The target was a bacterial antibiotic biosynthesis monooxygenase: MYAMTGKLYAKPGKRDQFIQVLLQAAEMVSELPECHMYLVTKDISNEDTISVIEIWDTKEAHDASLKIDEIREIIRGAMPLMGDPPKSVEMEVIGGYGLNL

The starting binder was an antibody Fv, numbered sequentially along each chain: VH: EVKLVESGGGLVKPGGSLKLSCTASGISKNTFRRSWVRQIPEKRLEWVASIHYRGPQVYPDSVKGRFTISRDNVRNILYLQMSSLRSEDTALYYCARLFLEMYWGQGTLVTVSS VL: DIVMTQAAFSNPVTLGTSASISCRSTKSLYTGFGLTRLYWYLQKPGQSPQLLIYQGTIKASGVPDRFSSSGSGTDFTLRISRVEAEDVGVYYCAQHHNGKMTFGGGTKLEIK

Co-folded model of the target and the binder:
């Protein structure tokens, strides 16, 4: 399984709005059987930072989701709320607890 | 520019069938969900079908088993096959993509009358 | 199925004053993601419906600041401050989930 984490940086005062947009993405990808996890989190120490944690069947499934028109609309709506460019880490799932594999 | 155009409406007797078409420009075949919504003149809007990019079609109980939504991704056409039509199916039928940026056609009128 | 209920008419309002439109759902629209599956639409005479509010309280692009939405998981209010002549039409609340949609019966905004 493919995992990634993304750090997203909001403009000052815009983190809550940015989270609302990302939660729309979470609701949509919950309908994709290839997506197993999409968590939106607040950074406790940095008031402008959001982390997203994703688990997918494959990298190809994740990349295909970014071509969906509605997902692109969500991303476009987030762009005015974004500060610094996002940072991501891609990972392979080895095992653990919390998924119904 | 997104443009949706419905066609195939008309007058039909109860128990009859019609197939509605919706042509689209400016919408790609990567659209996640497409829908049909109907409106009885001067009355409420009623959703009647949706089709997901990857499969499921969903319907309200009022039309389930009588209506079938489908899509031709090559020609970018959305369809609504209606059968066993009743007088209460008389409405203006819109094709739509209902997300943040909403796109509606102008509607095609279906009249079910003896 | 979720039923959305609205009164057919608002109390008539004078231009420049506030209007409120109520909507009630038979089940909570609160999502497990902190959003509410509530939407508000305006249908002006002779036009297709247009989106005003999505996910409970978020204004759609181009919607004037005089529009706002509030409420709990089952009781919702659209408020229009300083009503203008262009605000005349029918206001629908709706819920959307997994491609299923339910619309309220619509509330016609009347001007004195």
């Amino acid at each position: 399984m493919y995992a990634m984490t993304g750090k997203l940086y909001a403009k000052p005062g815009k983190r809550d709005q940015f989270i609302q947009v990302l939660l729309q993405a979470a609701e949509m990808v919950s309908e994709l059987p290839e997506c197993h996890m999409y968590l939106v989190t607040k950074d406790i120490s940095n008031e402008d930072t959001i982390s997203v944690i994703e688990i997918w069947d494959t990298k190809e499934a994740h990349d295909a989701s970014l071509k969906i028109d509605e997902i692109r609309e969500i991303i476009r709506g987030a762009m005015p709320l974004m500060g610094d460019p996002p940072k991501s880490v891609e990972m392979e799932v080895i095992g653990g607890y919390g998924l119904n594999l | 520019e997104v443009k949706l155009v419905e066609s195939g409406g008309g007058l039909v007797k109860p128990g009859g069938s019609l197939k509605l078409s919706c042509t689209a420009s400016g919408i790609s075949k990567n659209t996640f969900r497409r829908s049909w919504v109907r409106q009885i003149p001067e009355k409420r809007l009623e959703w009647v079908a949706s089709i997901h990019y990857r499969g499921p079609q969903v319907y309200p109980d009022s039309v389930k088993g009588r209506f079938t939504i489908s899509r031709d991704n090559v020609r970018n056409i959305l369809y609504l096959q209606m059968s066993s039509l009743r007088s209460e199916d008389t409405a203006l039928y819109y094709c739509a993509r209902l997300f943040l940026e909403m796109y509606w056609g102008q509607g095609t009128l279906v009249t079910v009358s003896s | 199925d979720i039923v959305m209920t609205q009164a057919a008419f608002s109390n008539p309002v004078t231009l420049g004053t506030s209007a409120s439109i109520s909507c009630r759902s038979t089940k909570s629209l609160y999502t497990g993601f902190g959003l509410t599956r509530l939407y508000w639409y305006l249908q002006k005479p002779g036009q297709s419906p247009q989106l005003l509010i999505y996910q409970g309280t978020i204004k759609a692009s181009g919607v004037p600041d005089r529009f706002s939405s509030s409420g709990s998981g089952t009781d919702f209010t659209l408020r229009i401050s300083r009503v203008e002549a262009e605000d005349v039409g029918v206001y629908y609340c709706a819920q959307h989930h997994n491609g299923k949609m339910t619309f309220g019966g619509g509330t016609k905004l009347e001007i004195k």

The site lay mostly on target helices, with Gln20, Leu23, Gln24, Glu27, Met28 and Glu31 along one stretch and Asp69, Glu70, Glu73 and Ile74 along another. It was an acidic surface broken by hydrophobic patches. All the structures and binding outcomes here were computed, not measured.

## Mutant 1

Heavy-chain Thr31Asp, His52Arg and Phe99Gly, with light-chain Gly32Lys, were predicted to reduce affinity sharply. No reliable pose emerged. Glycine removed the CDR-H3 ring that had rested on target Met28, Glu70 and Ile74, while aspartate put a negative charge where threonine had hydrogen-bonded to target Asp69. Either could have been costly.

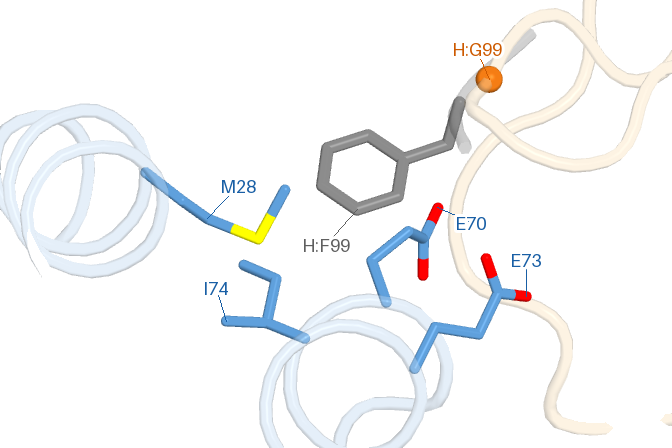
Heavy-chain Phe99Gly is overlaid on the earlier pose near target Met28, Glu70 and Ile74, with the old side chain gray, the new orange and target residues blue. In every panel, a dashed line is a polar contact in that particular model; the description keeps to bonds found in a majority of the models.

## Mutant 2

Compared with the working design, still the starting antibody, the mutant carrying heavy-chain Asn30Ser and light-chain Leu35Met showed a large predicted loss of affinity. It could not be placed with confidence. The asparagine had bonded to target Asp69 through its backbone, and the leucine had lain against target Leu23. Both replacements could in principle preserve those contacts, so the loss remained unexplained.

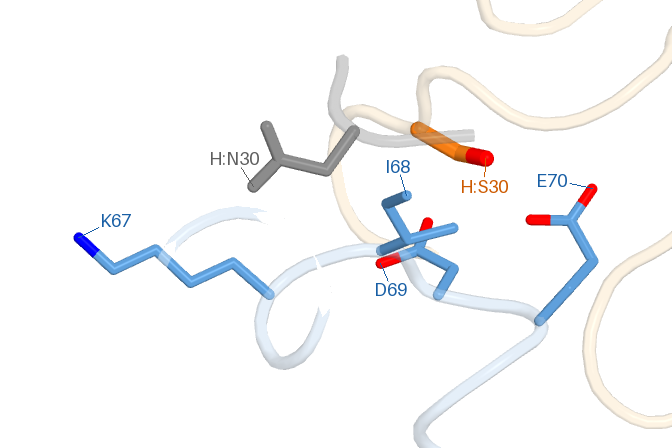
Heavy-chain Asn30Ser is overlaid on the earlier pose beside target Ile68 and Asp69.

## Mutant 3

Built from the working design, the heavy-chain Thr31His and His52Arg mutant was predicted to be much the weaker binder. Its pose was also uncertain. Position 31 gave up the small hydroxyl that had bonded to target Asp69. At position 52, where histidine had only grazed target Glu31 and Leu32, arginine offered a complementary charge but may have been too long.

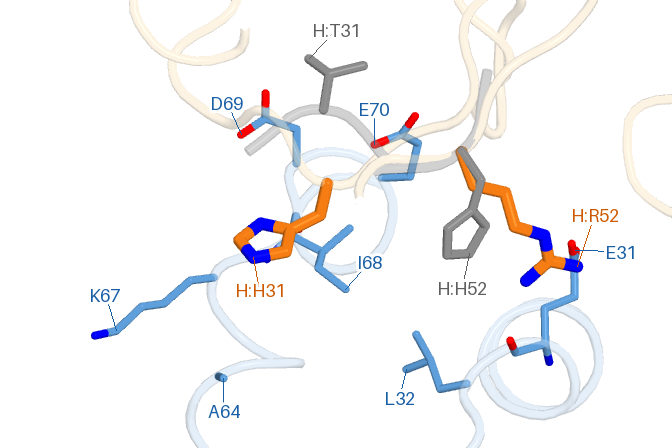
Heavy-chain Thr31His and His52Arg are overlaid on the earlier pose near target Glu31, Leu32 and Asp69.

## Mutant 4

Heavy-chain Phe32Leu and Tyr53Leu, with light-chain Phe33Tyr and Ile58Leu, enhanced predicted affinity. The smaller heavy-chain Leu32 touched fewer residues but kept target Met28, Ile68 and the backbone bond to Glu70. Light-chain Leu58 settled against target Gln20, and heavy-chain Phe99 and Leu100 gained packing on target Glu73.

Meanwhile, light-chain Tyr33 only brushed target Leu23, and heavy-chain position 53 still made no lasting contact. Better seating may explain the gain, though no single replacement could take credit. All four entered the working design.

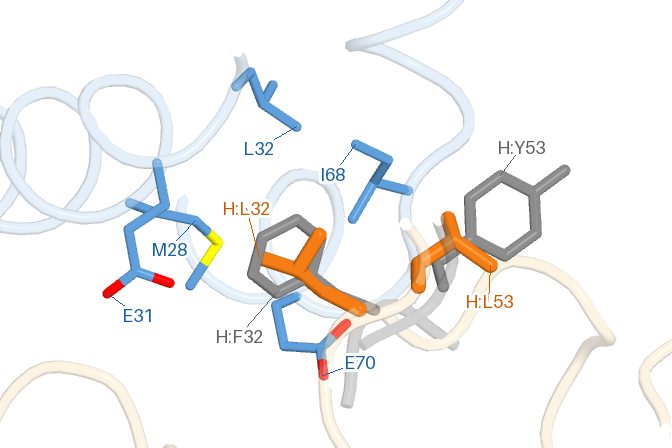
Heavy-chain Phe32Leu and Tyr53Leu are shown with target Met28, Ile68 and Glu70.

## Mutant 5

Against this new working design, heavy-chain Asn30Thr, Thr31Glu and Leu100Phe plus light-chain Arg37Ser brought a large loss of predicted affinity. No dependable pose was found. Serine could not reproduce the arginine's salt bridge to target Glu27, and glutamate replaced a hydrogen-bond partner of target Asp69 with a like charge. Both plausibly suited this acidic surface poorly.

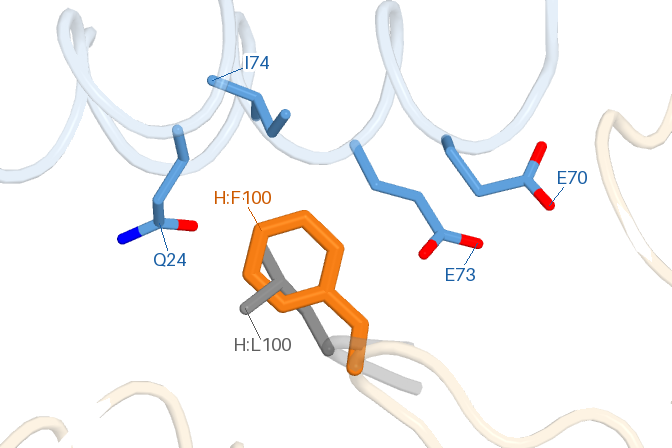
Heavy-chain Leu100Phe is shown with target Glu73 and Ile74.

## Mutant 6

The mutant with heavy-chain Asn30Thr, Thr31Asp, Phe99Lys and Leu100Phe was modelled as a far weaker binder. Heavy-chain Asp31 lost the hydrogen bond to target Asp69 and sat near the like charge of target Glu70. Heavy-chain Lys99 barely reached the surface the ring had covered, whereas Phe100 preserved packing on target Glu73 and Ile74. Repulsion and lost packing probably outweighed new hydrogen bonds elsewhere.

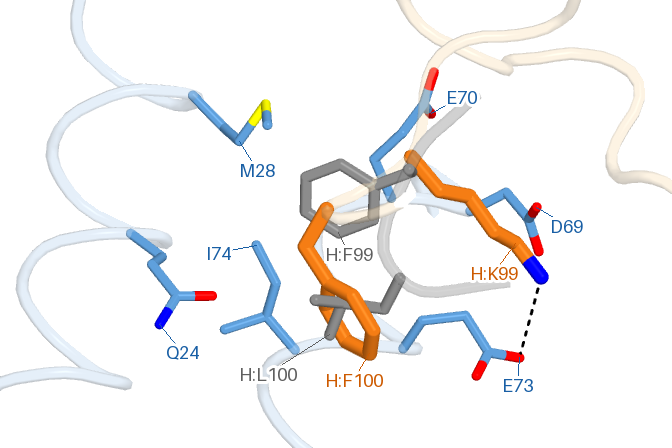
Heavy-chain Phe99Lys and Leu100Phe are shown with target Met28, Glu70, Glu73 and Ile74.

## Mutant 7

Heavy-chain Ser28Gln and the light-chain reversion Tyr33Phe reduced predicted affinity. Serine had hydrogen-bonded to target Asp69 through both side chain and backbone, but glutamine merely leaned on it. Heavy-chain Arg97 also lost its salt bridge to target Glu70. Either light-chain ring only skimmed target Leu23, making the serine replacement the likelier cause.

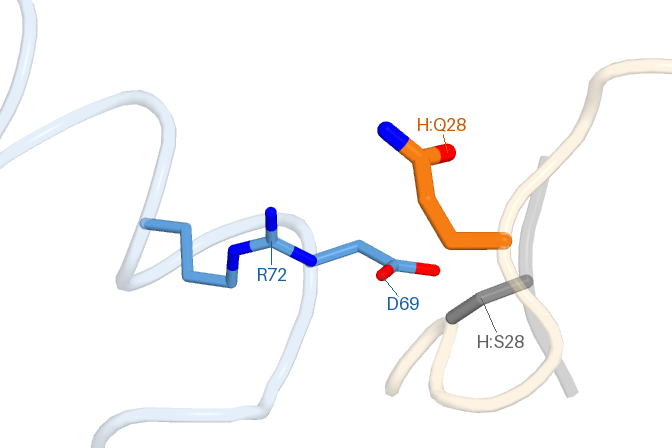
Heavy-chain Ser28Gln is shown with target Asp69 and Arg72.

## Mutant 8

Relative to the working design, the binder carrying heavy-chain Ser28Asp, His52Arg and Phe99Ser with light-chain Arg37Tyr showed a steep fall in computed affinity. It had no trustworthy pose. The replacements put an acid where serine had bonded to target Asp69, removed the ring covering target Met28 and Ile74, and took away the charge paired with target Glu27. Their separate costs could not be resolved.

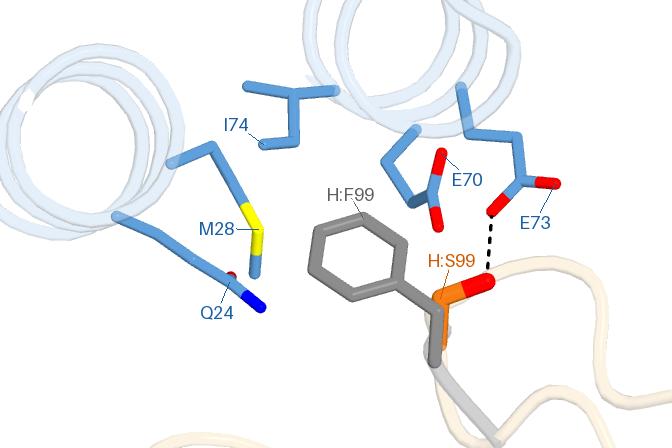
Heavy-chain Phe99Ser is shown with target Met28, Glu70 and Ile74.

## Mutant 9

The heavy-chain Arg97Lys and Phe99Leu mutant was expected to be the weaker binder. Arginine had bridged target Glu70 and Glu73, whereas lysine bridged only Glu73. Leucine retained target Met28 and Glu70 but lost Glu73 and Ile74. Keeping charge and hydrophobicity was apparently insufficient without the breadth of the guanidinium group and the ring.

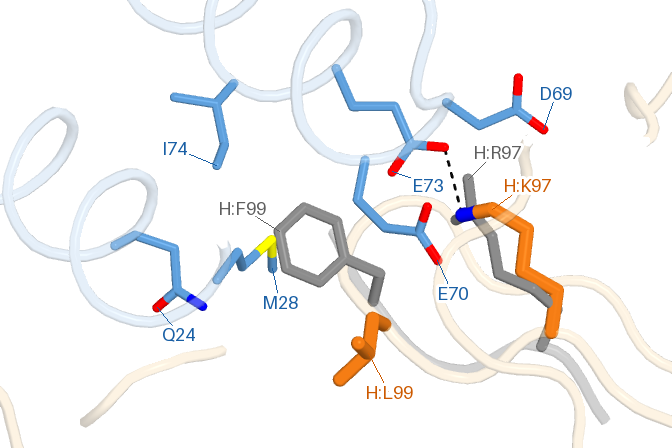
Heavy-chain Arg97Lys and Phe99Leu are shown with target Met28, Glu70, Glu73 and Ile74.

## Mutant 10

Heavy-chain Arg97Ile and Tyr103Gln greatly reduced predicted affinity. Isoleucine forfeited both salt bridges to target Glu70 and Glu73, while glutamine gave up only a glancing contact with the latter. Leaving those neighboring acids without their positive partner was probably the main cost.

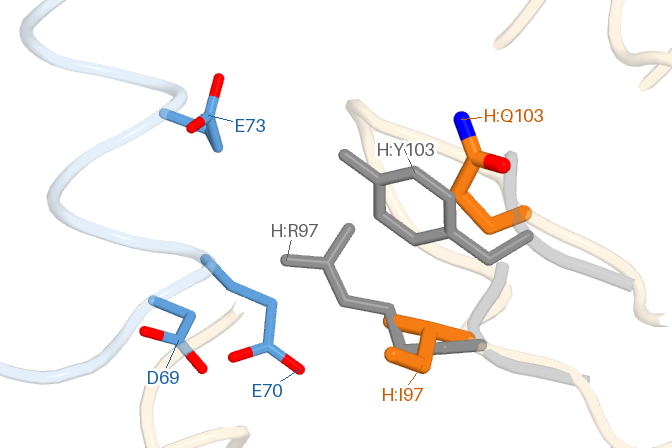
Heavy-chain Arg97Ile and Tyr103Gln are shown with target Glu70 and Glu73.

## Mutant 11

Compared with the working design, heavy-chain Leu32Pro with light-chain Leu58Tyr gave a large predicted loss of affinity. No convincing pose formed. The heavy-chain leucine had packed against target Met28 and Ile68 and made a backbone bond to Glu70. Proline, rigid and lacking an amide hydrogen, may have disrupted that arrangement, though the bulkier tyrosine near target Gln20 could have contributed.

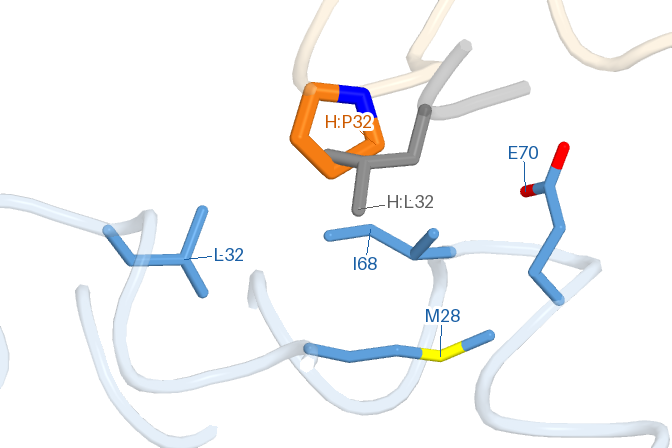
Heavy-chain Leu32Pro is shown with target Met28, Ile68 and Glu70.

## Mutant 12

The mutant combining heavy-chain Phe99Lys and light-chain Arg37Ser was predicted to bind more weakly. Lysine kept only target Met28 from the ring's contacts, and serine abandoned the salt bridge to target Glu27. Despite the surrounding acids, lysine formed no salt bridge, suggesting that this spot called for nonpolar coverage more than charge.

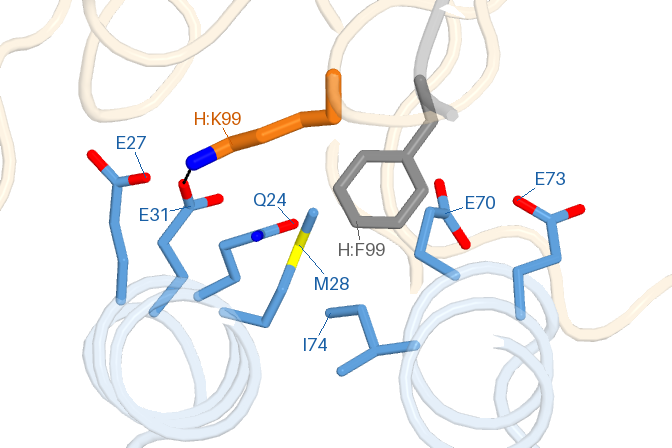
Heavy-chain Phe99Lys is shown with target Met28, Glu70, Glu73 and Ile74.

## Mutant 13

Heavy-chain Leu53Met and light-chain Gly34Gln enhanced predicted affinity. The flexible CDR-H2 methionine reached target Ile68, where leucine had made no lasting contact. Glutamine lost the glycine's backbone bond to target Gln20, but neighboring light-chain Tyr33 gained packing and a hydrogen bond with target Asp16. The benefit may have come from either edge of the site, and both replacements joined the working design.

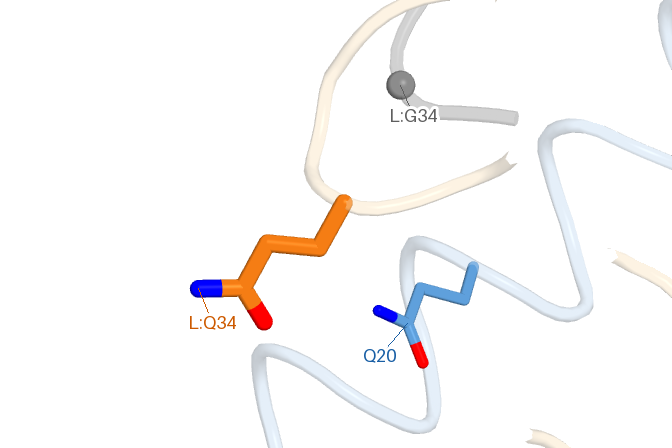
Light-chain Gly34Gln is shown beside target Gln20, with the old binder overlaid on the new pose.

## Mutant 14

Against the updated working design, heavy-chain Arg54Tyr and Phe99Tyr with light-chain Gln55Val and Leu58Phe showed a loss of computed affinity. Heavy-chain Tyr54 traded a salt bridge to target Glu34 for a hydrogen bond. Heavy-chain Tyr99 bonded to target Glu31 but left Glu73 and Ile74. Light-chain Val55 lost target Gln24, which light-chain Phe58 picked up. The new contacts apparently did not repay the old.

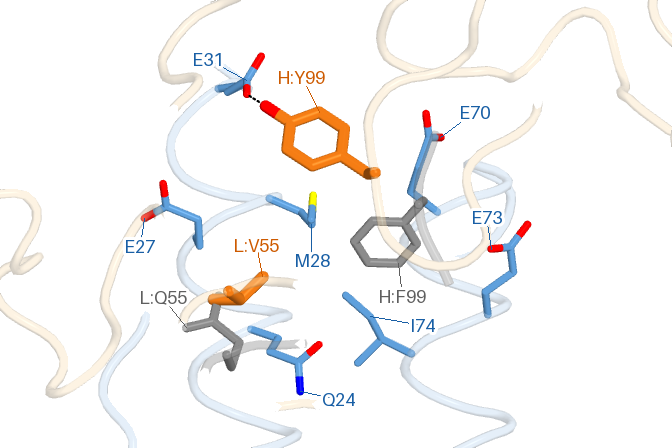
Heavy-chain Phe99Tyr and light-chain Gln55Val are shown with target Gln24, Met28, Glu31 and Ile74.

## Mutant 15

The heavy-chain Asn30Ser and Thr31Ile mutant was modelled as the weaker binder. Serine preserved the backbone bond to target Asp69, whereas isoleucine lost the threonine's hydrogen bond to it. This pointed to the missing hydroxyl, although Asn30Ser had also appeared in an earlier loss and could not be cleared.

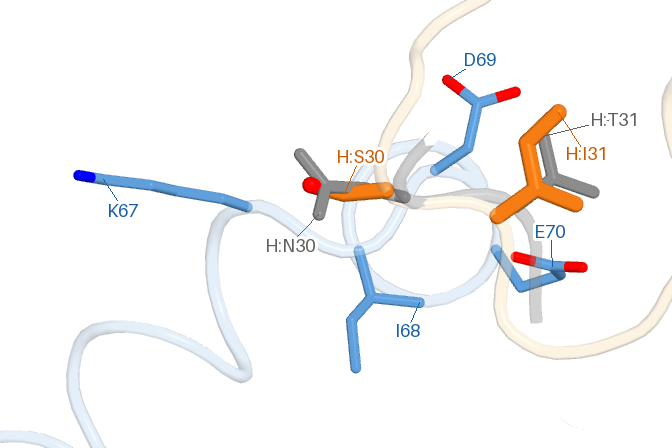
Heavy-chain Asn30Ser and Thr31Ile are shown with target Asp69 and Glu70.

## Mutant 16

Heavy-chain Ser28Thr, His52Arg and Leu100Phe, with light-chain Leu35Lys, cut predicted affinity substantially. Threonine still bonded to target Asp69, but arginine lost the histidine's packing on target Glu31. Phenylalanine lay on target Gln24 and Met28 instead of Glu73 and Ile74, and lysine kept target Leu23 but lost Gln20. Every mutant containing His52Arg had fared much worse, suggesting a poor fit, though it was never tested alone.

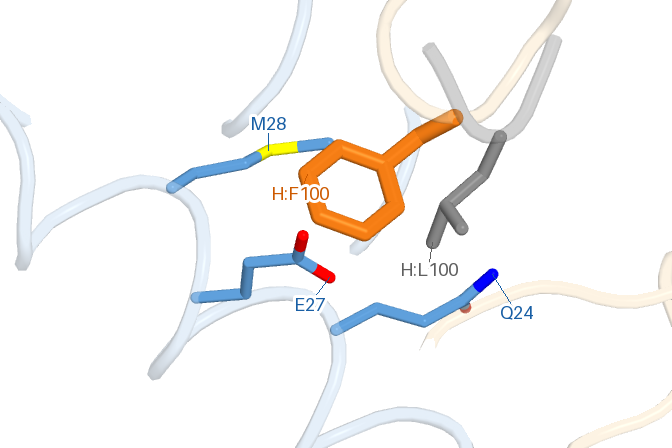
Heavy-chain Leu100Phe is shown with target Gln24, Glu27 and Met28, with the old binder overlaid on the new pose.

## Mutant 17

Compared with the working design, the binder carrying heavy-chain Leu100Ile and light-chain Tyr33Asp, Arg37Lys and Leu58Asn showed a large drop in predicted affinity. Isoleucine retained packing on target Glu73 and Ile74 but lost a backbone bond. Aspartate found a salt bridge to target Lys42, at the expense of the tyrosine's contacts with target Asp16, Ile19, Gln20 and Leu23. Lysine failed to hold target Glu27, and asparagine traded target Gln20 for Gln17. The light chain's grip on this helix had probably loosened.

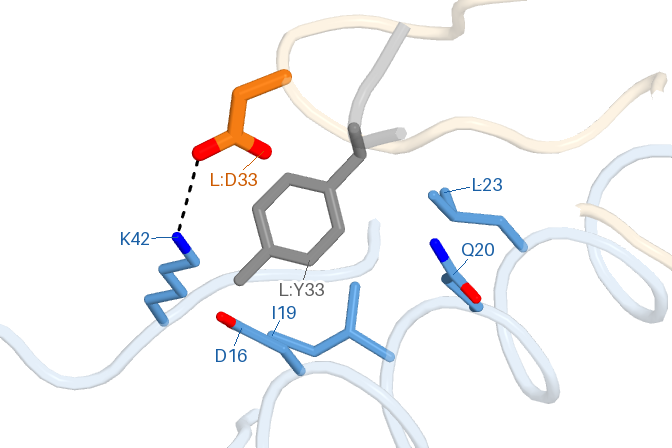
Light-chain Tyr33Asp is shown with target Asp16, Ile19, Leu23 and Lys42.

## Mutant 18

The mutant with heavy-chain Leu32Val, Arg33Glu, Leu100Met and Glu101Met was predicted to be a far weaker binder. The pose shifted. Reversing the charge at position 33 removed a salt bridge to target Glu31, and valine lost target Ile68. Heavy-chain Met100 moved to target Gln24 and Glu27, while Met101 gave up a salt bridge to target Arg76. Broken charge pairing plausibly contributed.

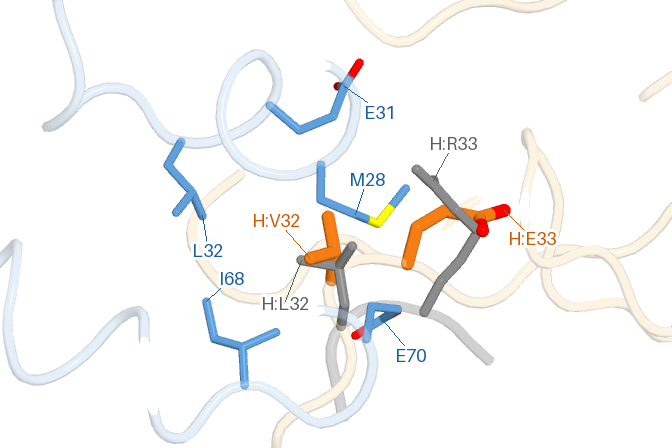
Heavy-chain Leu32Val and Arg33Glu are shown with target Met28, Glu31, Ile68 and Glu70.

## The resulting design

Mutant 13 was the best overall, carrying heavy-chain Phe32Leu and Tyr53Met and light-chain Phe33Tyr, Gly34Gln and Ile58Leu relative to the start. It was predicted to bind better than the starting antibody, with moderate confidence in its interface.

Its sequence was: VH: EVKLVESGGGLVKPGGSLKLSCTASGISKNTLRRSWVRQIPEKRLEWVASIHMRGPQVYPDSVKGRFTISRDNVRNILYLQMSSLRSEDTALYYCARLFLEMYWGQGTLVTVSS VL: DIVMTQAAFSNPVTLGTSASISCRSTKSLYTGYQLTRLYWYLQKPGQSPQLLIYQGTLKASGVPDRFSSSGSGTDFTLRISRVEAEDVGVYYCAQHHNGKMTFGGGTKLEIK

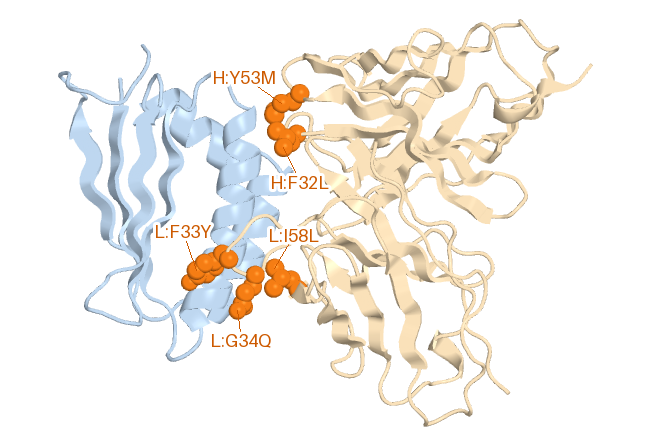
The whole final complex is shown with the target pale blue, the binder pale orange and side chains differing from the start as orange spheres.

Because replacements always came in groups, individual preferences remained inferences. For the target's acids, the predictions favored arginine at heavy-chain 33, 54 and 97 and light-chain 37, facing Glu31, Glu34, the Glu70 and Glu73 pair, and Glu27 respectively. Beside target Asp69, they favored small hydroxyl side chains at heavy-chain 28 and 31.

For packing, they favored heavy-chain Phe99 and Leu100 over the target's Met28 and Ile74 patch, with heavy-chain Leu32 and Met53 against target Ile68. Light-chain Tyr33, Leu35 and Leu58 covered the helix running from target Asp16 to Leu23.

The predictions disfavored acids near target Asp69 and Glu70, lysine in place of the bridging arginines, and, on the heavy chain, arginine at 52, proline at 32 and every replacement tried for Phe99. The preferred binder kept its charge pairs and central ring while extending its packing at the edges.